# Mutational analysis of a minibinder against a hemerythrin-like protein

The target is a hemerythrin-like domain-containing protein from a Bacteroidales bacterium.

Target sequence: MPENYRHTNISIIDESHDKLSEIQKHVNNLKEKGAGKNDLADIFFALSYFFENHLIKEELYLKSKGYPNFDNHKISHFEFIKGIERLMDNYESNVNNTLKDLDMFIGEWLHSHSSNYNRDMVDYLNQKK

Starting binder sequence: PPPSPPSPELEEALQKAYDPFMDRLKKAAKKIFEQAPGVNPGELVKLLIKLFFKFYEQYQKELEEIEEEFENQ

This is the structural model for those sequences.
């Protein structure tokens, strides 16, 4: 959950986490209040925009700093957008189930991405100072 | 052994490739939005993701070419 995230003090990384956590909060609000298919389409658009504007910027930043595990980081970002595409396949006929699965997916991805990649990345980037 | 960090010149060249890539993507996405009256919103998002990967592949090749250019220096 959001309170377990430890900020890296690398602004582009922390901004990406905060933005995705904000989107997840909106998903949870829709789960509680009810949603139509257009609400879910808006969430998918926000997630694709997040991928293009935050996660790809992270990739460029890491590549420009010579981060050795860059390819593994890219795989995690690729898995994010492919997971979003899978959740989009039948969302109109299963809005409530898709919201539940989307919330679970975002939470699991954030946890895995932070746990598996951020420590190594932060250590590398800090020694570059 | 880990690769050496990029020189400041290589770092700048890599970062300069990002804005043209995003500009191409945004222009193509705008055209899809303008030409898609009555298209289901979710299908529009799927088209935007597909479009992204098309331009992203070209962008990745551009980054590789930049790196190769500096390696040959």
């Amino acid at each position: 959950m959001p309170e377990n995230y430890r900020h890296t003090n690398i602004s582009i990384i922390d901004e990406s986490h905060d933005k995705l956590s904000e989107i997840q909060k909106h998903v949870n609000n829709l789960k509680e209040k009810g949603a139509g298919k257009n609400d879910l389409a808006d969430i998918f658009f926000a997630l694709s925009y997040f991928f293009e504007n935050h996660l790809i910027k992270e990739e460029l930043y890491l590549k420009s700093k010579g981060y050795p595990n860059f390819d593994n980081h890219k795989i995690s970002h690729f898995e994010f957008i492919k997971g979003i595409e899978r959740l989009m396949d039948n969302y109109e006929s299963n809005v409530n189930n898709t919201l539940k699965d989307l919330d679970m997916f975002i939470g699991e991805w954030l946890h895995s991405h932070s746990s598996n990649y951020n420590r190594d990345m932060v250590d590398y980037l800090n020694q570059k100072k | 052994p880990p690769p050496s960090p990029p020189s400041p010149e290589l770092e700048e060249a890599l970062q300069k490739a990002y804005d043209p890539f995003m500009d191409r993507l945004k222009k193509a996405a705008k055209k899809i939005f303008e030409q898609a009256p009555g298209v289901n919103p979710g299908e529009l998002v799927k088209l935007l993701i597909k479009l992204f990967f098309k331009f992203y592949e070209q962008y990745q090749k551009e980054l590789e070419e930049i790196e190769e250019e500096f390696e040959n220096q």

All structures and binding effects described here are predicted, and none has been measured.

## Round 1: Val45

The first mutation puts leucine in place of Val45, which sits in the binder's second helix against target Phe44, Phe45 and Met88. The variant is a poorer predicted binder, so the starting design remains the parent sequence. Leucine reaches the same partners, but binder Ile49 shifts from target Ser48 and Glu85 toward Met88, suggesting that the extra bulk disturbs nearby packing.

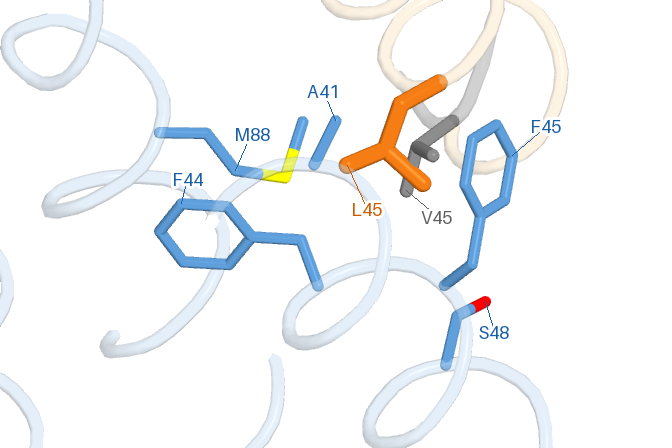
Leucine (orange) in place of Val45 (gray), with target residues including Phe44, Phe45 and Met88 (blue). These views use one predicted model apiece and draw its polar contacts as dashes; a bond that most other predictions lack is treated as absent in the text.

## Round 2: Gln60

Histidine is tried in place of Gln60, a second-helix residue hydrogen-bonded to target Lys74. The modelled interface improves, and His60 enters the parent sequence. It hydrogen-bonds to target Glu59 and rests against Lys74 and Phe78. A polar ring probably suits this mixture of charged and aromatic neighbors.

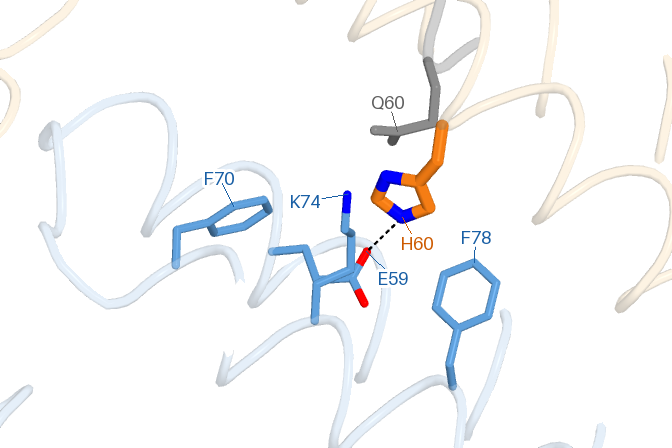
Histidine in place of Gln60, beside target Glu59, Phe70, Lys74 and Phe78.

## Round 3: Tyr59

Lysine goes in place of Tyr59, which grazes target Ile56 and Leu60 from the second helix. The mutation is computed to be strongly unfavorable and is discarded. No reliable binding pose emerges. Tyrosine's sparse contacts do not explain this, although its ring may support the binder's own fold.

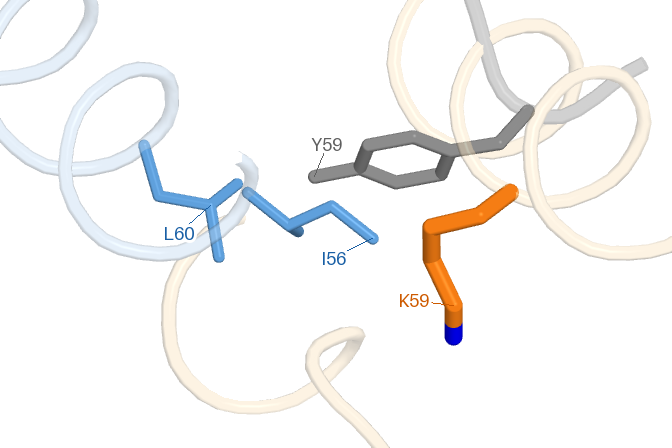
Lysine in place of Tyr59, with target Ile56 and Leu60.

## Round 4: Pro6 and Pro41

This round combines glutamine in place of Pro6, a loop residue against target Lys63 and Ser64, with arginine in place of Pro41, which skims target Asn38, Ala41 and Phe45 from the second helix. Predicted binding is essentially unchanged, and neither is kept. Gln6 meets target Ser64 and Gly66, while Arg41 forms a salt bridge with target Asp42. Binder His60 loses contact with target Phe78, possibly offsetting any gain.

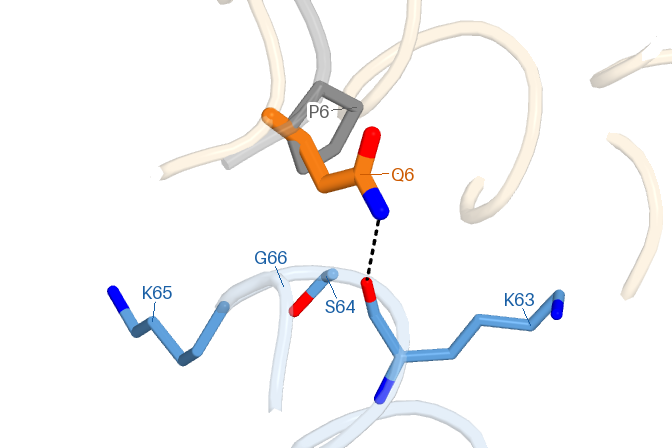
Glutamine in place of Pro6, alongside target Lys63 through Gly66.

## Round 5: Leu14

In the first helix, tyrosine is introduced in place of Leu14, which lies against target Lys63. The result is a better predicted binder and becomes the parent sequence. Tyr14 keeps the same partner, and binder His60 now also reaches target Phe70. The ring may offer a broader surface for the lysine's aliphatic stem.

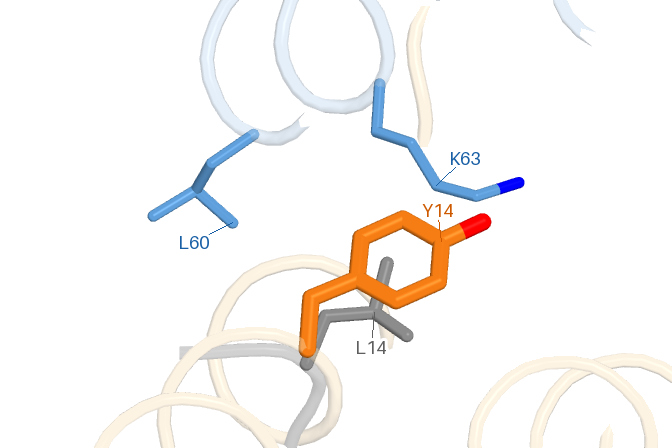
Tyrosine in place of Leu14, near target Leu60 and Lys63.

## Round 6: Leu25

Isoleucine stands in place of Leu25, a first-helix residue in marginal contact with target Glu52. The modelled interface is about as good as before, and leucine stays. Isoleucine's contact is equally faint, so the altered branching appears to matter little.

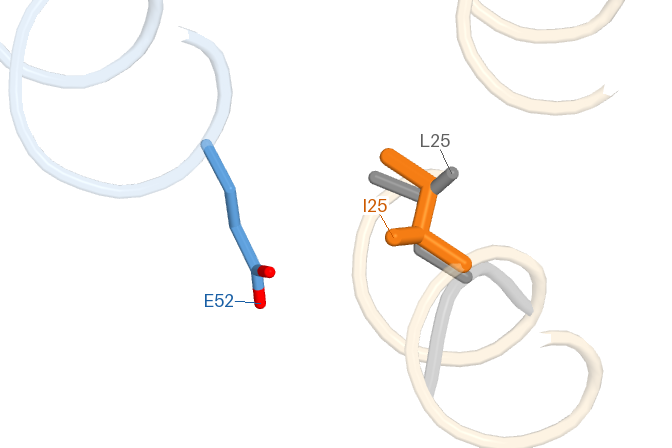
Isoleucine in place of Leu25, near target Glu52.

## Round 7: Tyr14 and Gly42

Phenylalanine in place of Tyr14, which contacts target Lys63, accompanies asparagine in place of Gly42, which brushes target Ala41, Tyr91 and Glu92 from the second helix. The modelled interface deteriorates sharply, and both are dropped. Phe14 retains its partner and Asn42 hydrogen-bonds to target Asn38 and Tyr91, but binder His60 loses target Phe78. Crowding at position 42 or the missing hydroxyl at 14 could be responsible; this round cannot separate them.

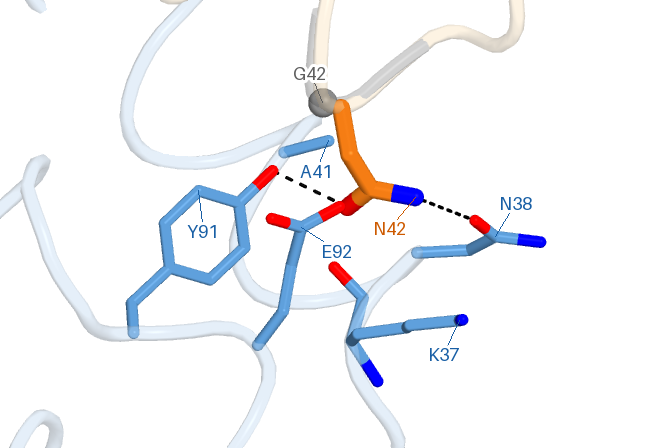
Asparagine in place of Gly42, with target Asn38, Ala41, Tyr91 and Glu92.

## Round 8: Gln15

The next mutation is asparagine in place of Gln15, a first-helix residue that only skims target Leu60 in the parent sequence. It is computed to be roughly neutral and is not retained. The shorter amide also scarcely reaches that leucine, consistent with a peripheral role.

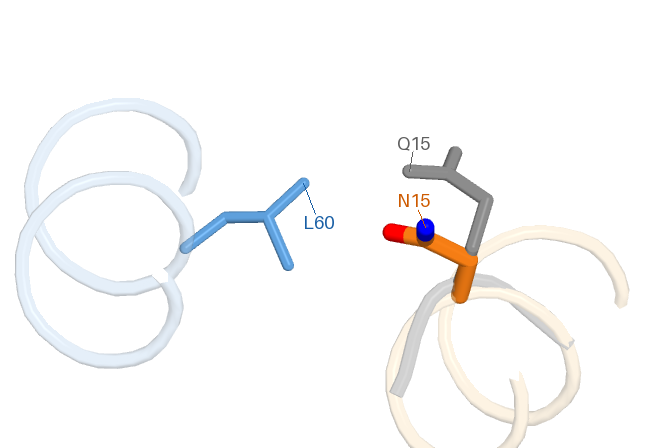
Asparagine in place of Gln15, beside target Leu60.

## Round 9: Phe52 and Tyr56

The second helix receives valine in place of Phe52 and phenylalanine in place of Tyr56. Both original rings contact target Ile56 and Ile81; Phe52 also meets target Phe51, while Tyr56 meets target Phe78 and hydrogen-bonds to Glu59. The variant is a far poorer predicted binder and is set aside. It cannot be placed confidently on the target. Lost hydrophobic bulk, the lost hydrogen bond, or both may account for this.

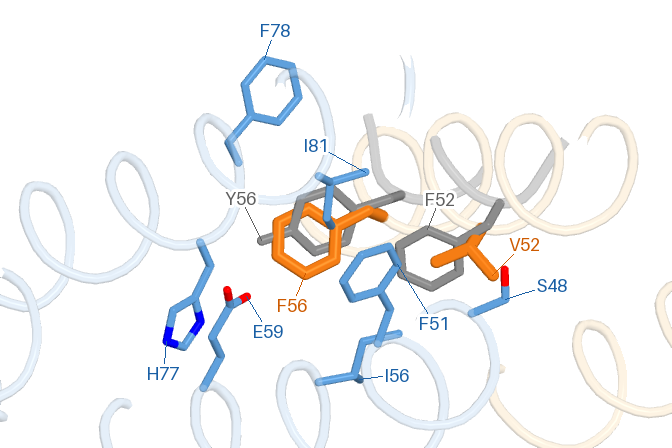
Valine in place of Phe52 and phenylalanine in place of Tyr56, among target Phe51, Ile56, Glu59, Phe78 and Ile81.

## Round 10: Ile49

Phenylalanine is tested in place of Ile49, which nestles against target Phe44, Phe51 and Met88 from the second helix. This is computed to be unfavorable, so isoleucine remains. The ring picks up target Ser48, Ile84 and Glu85, but binder Lys50 loses its salt bridges to target Glu85 and Asp89. The larger side chain seems to fit at its neighbors' expense.

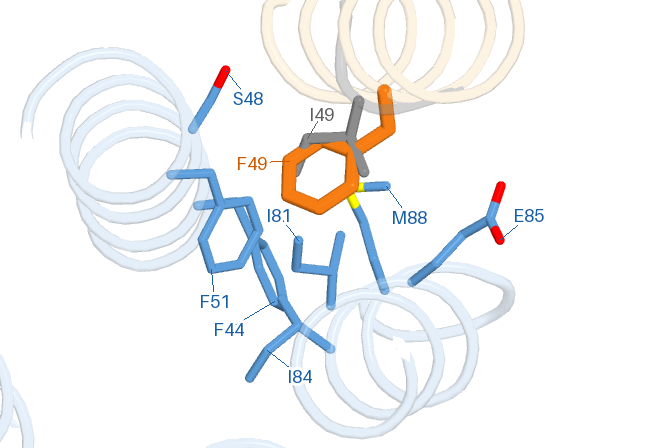
Phenylalanine in place of Ile49, among target Phe44, Ser48, Phe51, Glu85 and Met88.

## Round 11: Phe33

Lysine appears in place of Phe33, a first-helix residue resting on target Phe45. Predicted binding hardly moves, and the parent sequence stands. Lys33 makes no persistent target contact, but binder Leu44 now meets target Phe45 and may compensate.

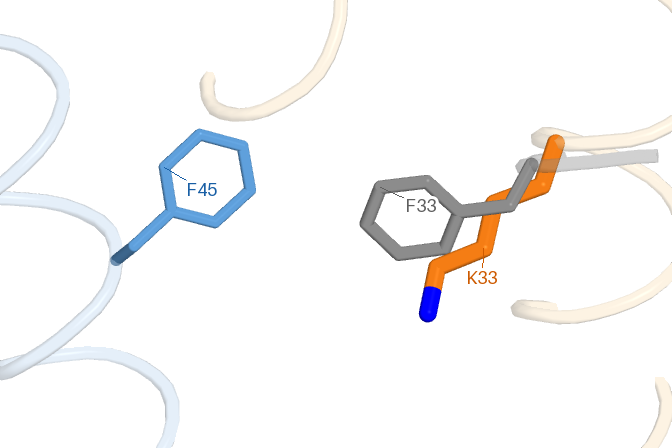
Lysine in place of Phe33, near target Phe45.

## Round 12: Tyr14

Glutamine is put in place of Tyr14, the first-helix partner of target Lys63. The modelled interface deteriorates markedly, and tyrosine is retained. Gln14 still touches the lysine, but binder His60 loses the contact with target Phe70 that arrived with tyrosine. A flexible amide probably cannot supply the ring's packing surface.

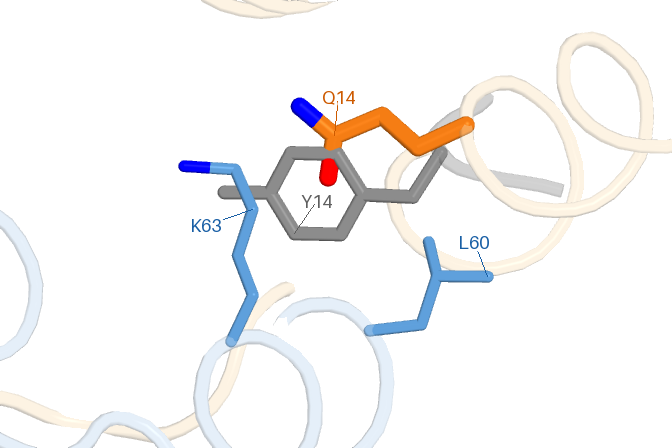
Glutamine in place of Tyr14, with target Leu60 and Lys63.

## Round 13: Pro5

The N-terminal loop takes tryptophan in place of Pro5, which lightly touches target Ser64, Lys65, Gly66 and Lys128. The computed effect is negligible, and proline stays. Trp5 leans on target Lys128, a contact perhaps too exposed to add much.

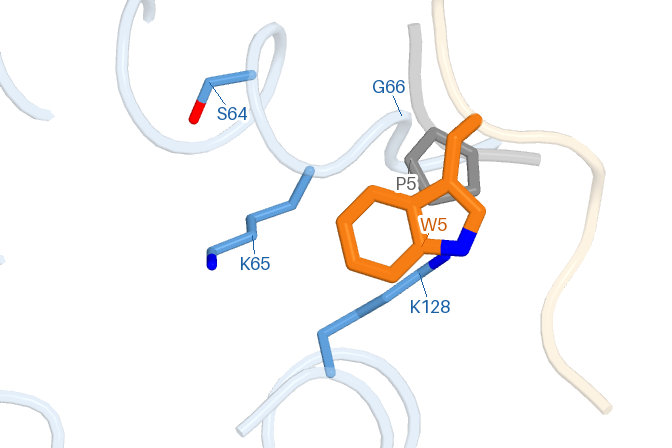
Tryptophan in place of Pro5, near target Ser64, Lys65, Gly66 and Lys128.

## Round 14: Pro41

Tyrosine goes in place of Pro41, at the start of the second helix and loosely touching target Asn38, Ala41 and Phe45. The variant is a comparable predicted binder and is not adopted. Tyr41 lies against target Ala41 and hydrogen-bonds to Asp42. As with arginine in round 4, new contacts at this edge appear to bring little.

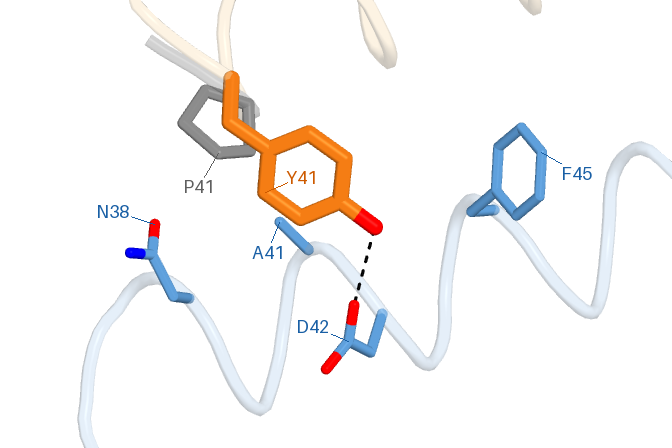
Tyrosine in place of Pro41, beside target Asn38, Ala41, Asp42 and Phe45.

## Round 15: Glu67

Late in the second helix, arginine is tried in place of Glu67, which forms a salt bridge with target Lys63. The mutation is computed to be highly unfavorable and is rejected. Arg67 finds no stable partner, and the distant bridge from binder Lys46 to target Glu92 also disappears. Reversing the charge plausibly turns attraction into repulsion and shifts the binder.

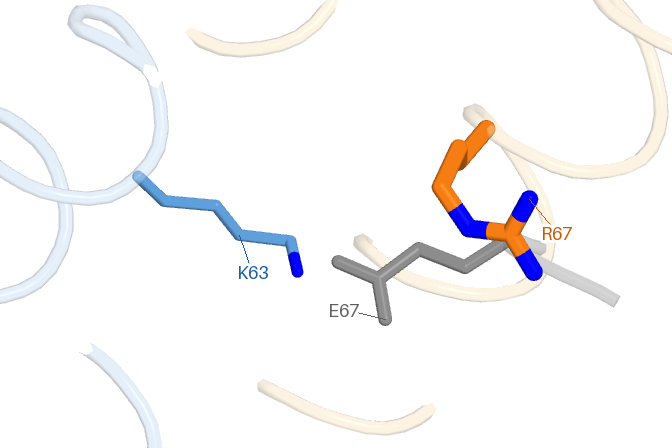
Arginine in place of Glu67, with target Lys63.

## Round 16: Tyr18 and Ala29

The first helix receives histidine in place of Tyr18, which contacts target Ile56 and Leu60, and arginine in place of Ala29, which has no consistent partner. The modelled interface improves, and both join the parent sequence. His18 keeps target Leu60, while binder Met22 takes up target Ile56. Arg29 hydrogen-bonds to target Ser48, lies along Tyr49 and forms a salt bridge with Glu52. These contacts could explain the gain, but neither mutation is tested alone.

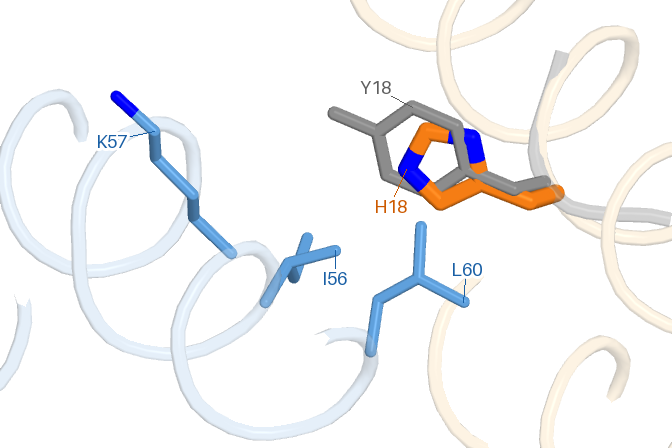
Histidine in place of Tyr18, near target Ile56, Lys57 and Leu60.

## Round 17: Arg29 and Glu67

Leucine in place of Arg29, which engages target Ser48, Tyr49 and Glu52, is paired with isoleucine in place of Glu67, the partner of target Lys63. A much poorer predicted binder results, leaving the parent sequence unchanged. No dependable pose is found. Removing a salt bridge from each helix is a likely cause, though their separate costs are unknown.

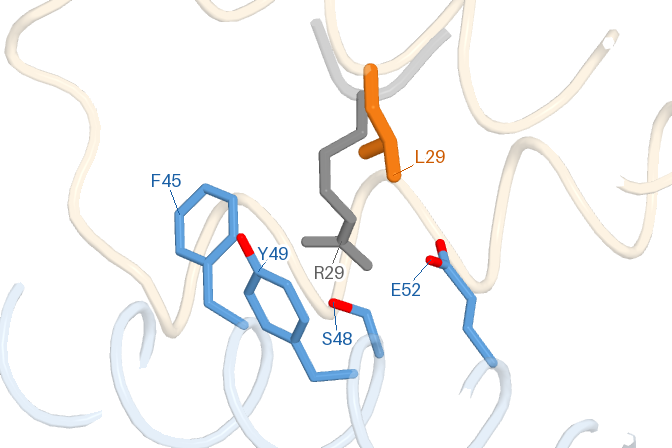
Leucine in place of Arg29, overlaid on the earlier design's pose, with target Phe45, Ser48, Tyr49 and Glu52.

## Round 18: Val45

Leucine in place of Val45 is now tested in the updated parent sequence, where valine contacts target Ala41, Phe44 and Phe45. The modelled interface deteriorates, and valine stays. Leucine adds target Met88, but binder Lys46 loses target Met88, Tyr91 and Glu92. As in round 1, the longer side chain seems to displace a neighbor.

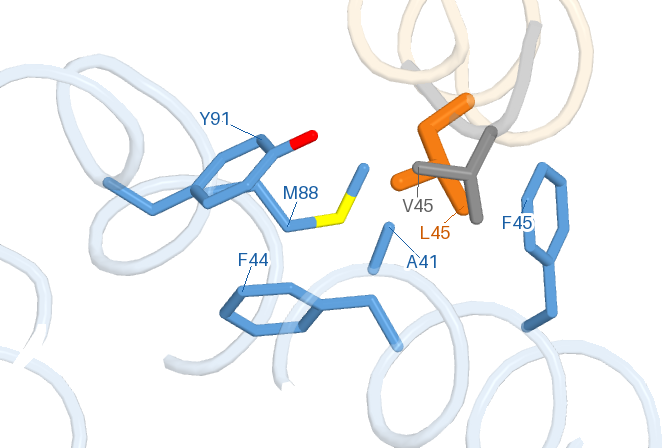
Leucine in place of Val45, among target Ala41, Phe44, Phe45, Met88 and Tyr91.

## Round 19: Gly42

Lysine is introduced in place of Gly42, which sits close to target Ala41, Tyr91 and Glu92. This is computed to be very unfavorable, and glycine is kept. Lys42 contacts target Tyr91 and forms a salt bridge with Glu92, while binder Lys46 loses both interactions. Together with round 7, this suggests that a sizable side chain fits poorly here, even when it finds partners.

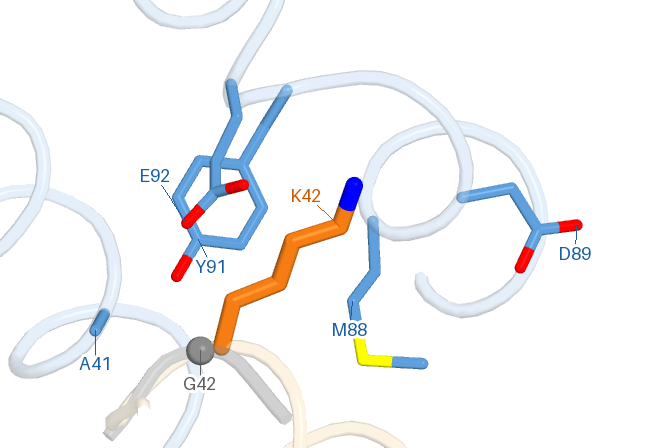
Lysine in place of Gly42, near target Ala41, Met88, Tyr91 and Glu92.

## The final design and the target's preferences

The best design is the parent sequence established in round 16. Carrying Tyr14, His18, Arg29 and His60, it is a far better predicted binder than the starting design, with a confidently modelled interface.

Final binder sequence: PPPSPPSPELEEAYQKAHDPFMDRLKKARKKIFEQAPGVNPGELVKLLIKLFFKFYEQYHKELEEIEEEFENQ

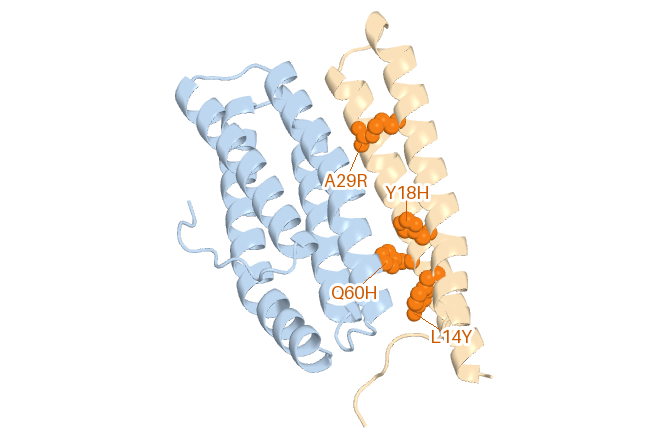
The final complex, with the target pale blue, the binder pale orange and side chains that differ from the start as orange spheres.

The predictions favor a closely fitted hydrophobic face on the binder's second helix. Compact, branched Val45 and Ile49 suit the patch around target Phe44, Phe45 and Met88. Aromatic Phe52, Phe53 and Tyr56 cover target Phe51, Ile56, Phe78 and Ile81, although Phe53 is never varied. The polar rings of binder Tyr56 and His60 both hydrogen-bond to target Glu59.

Around this core, the models favor complementary charges and broad side chains: binder Glu67 and Tyr14 at target Lys63, and binder Arg29, introduced together with His18, at target Glu52. Binder Lys46, Lys50 and Glu64 supply further salt bridges, untested by mutation.

The mutations tried at binder positions 5, 6, 15, 25, 33 and 41 make little computed difference. The predictions argue against enlarging Gly42, Val45 or Ile49, trimming Phe52 and Tyr56 together, reversing the charge of Glu67, or putting flexible polar residues in place of Tyr14 or Tyr59. They generally favor new contacts that leave the established packing and salt bridges intact.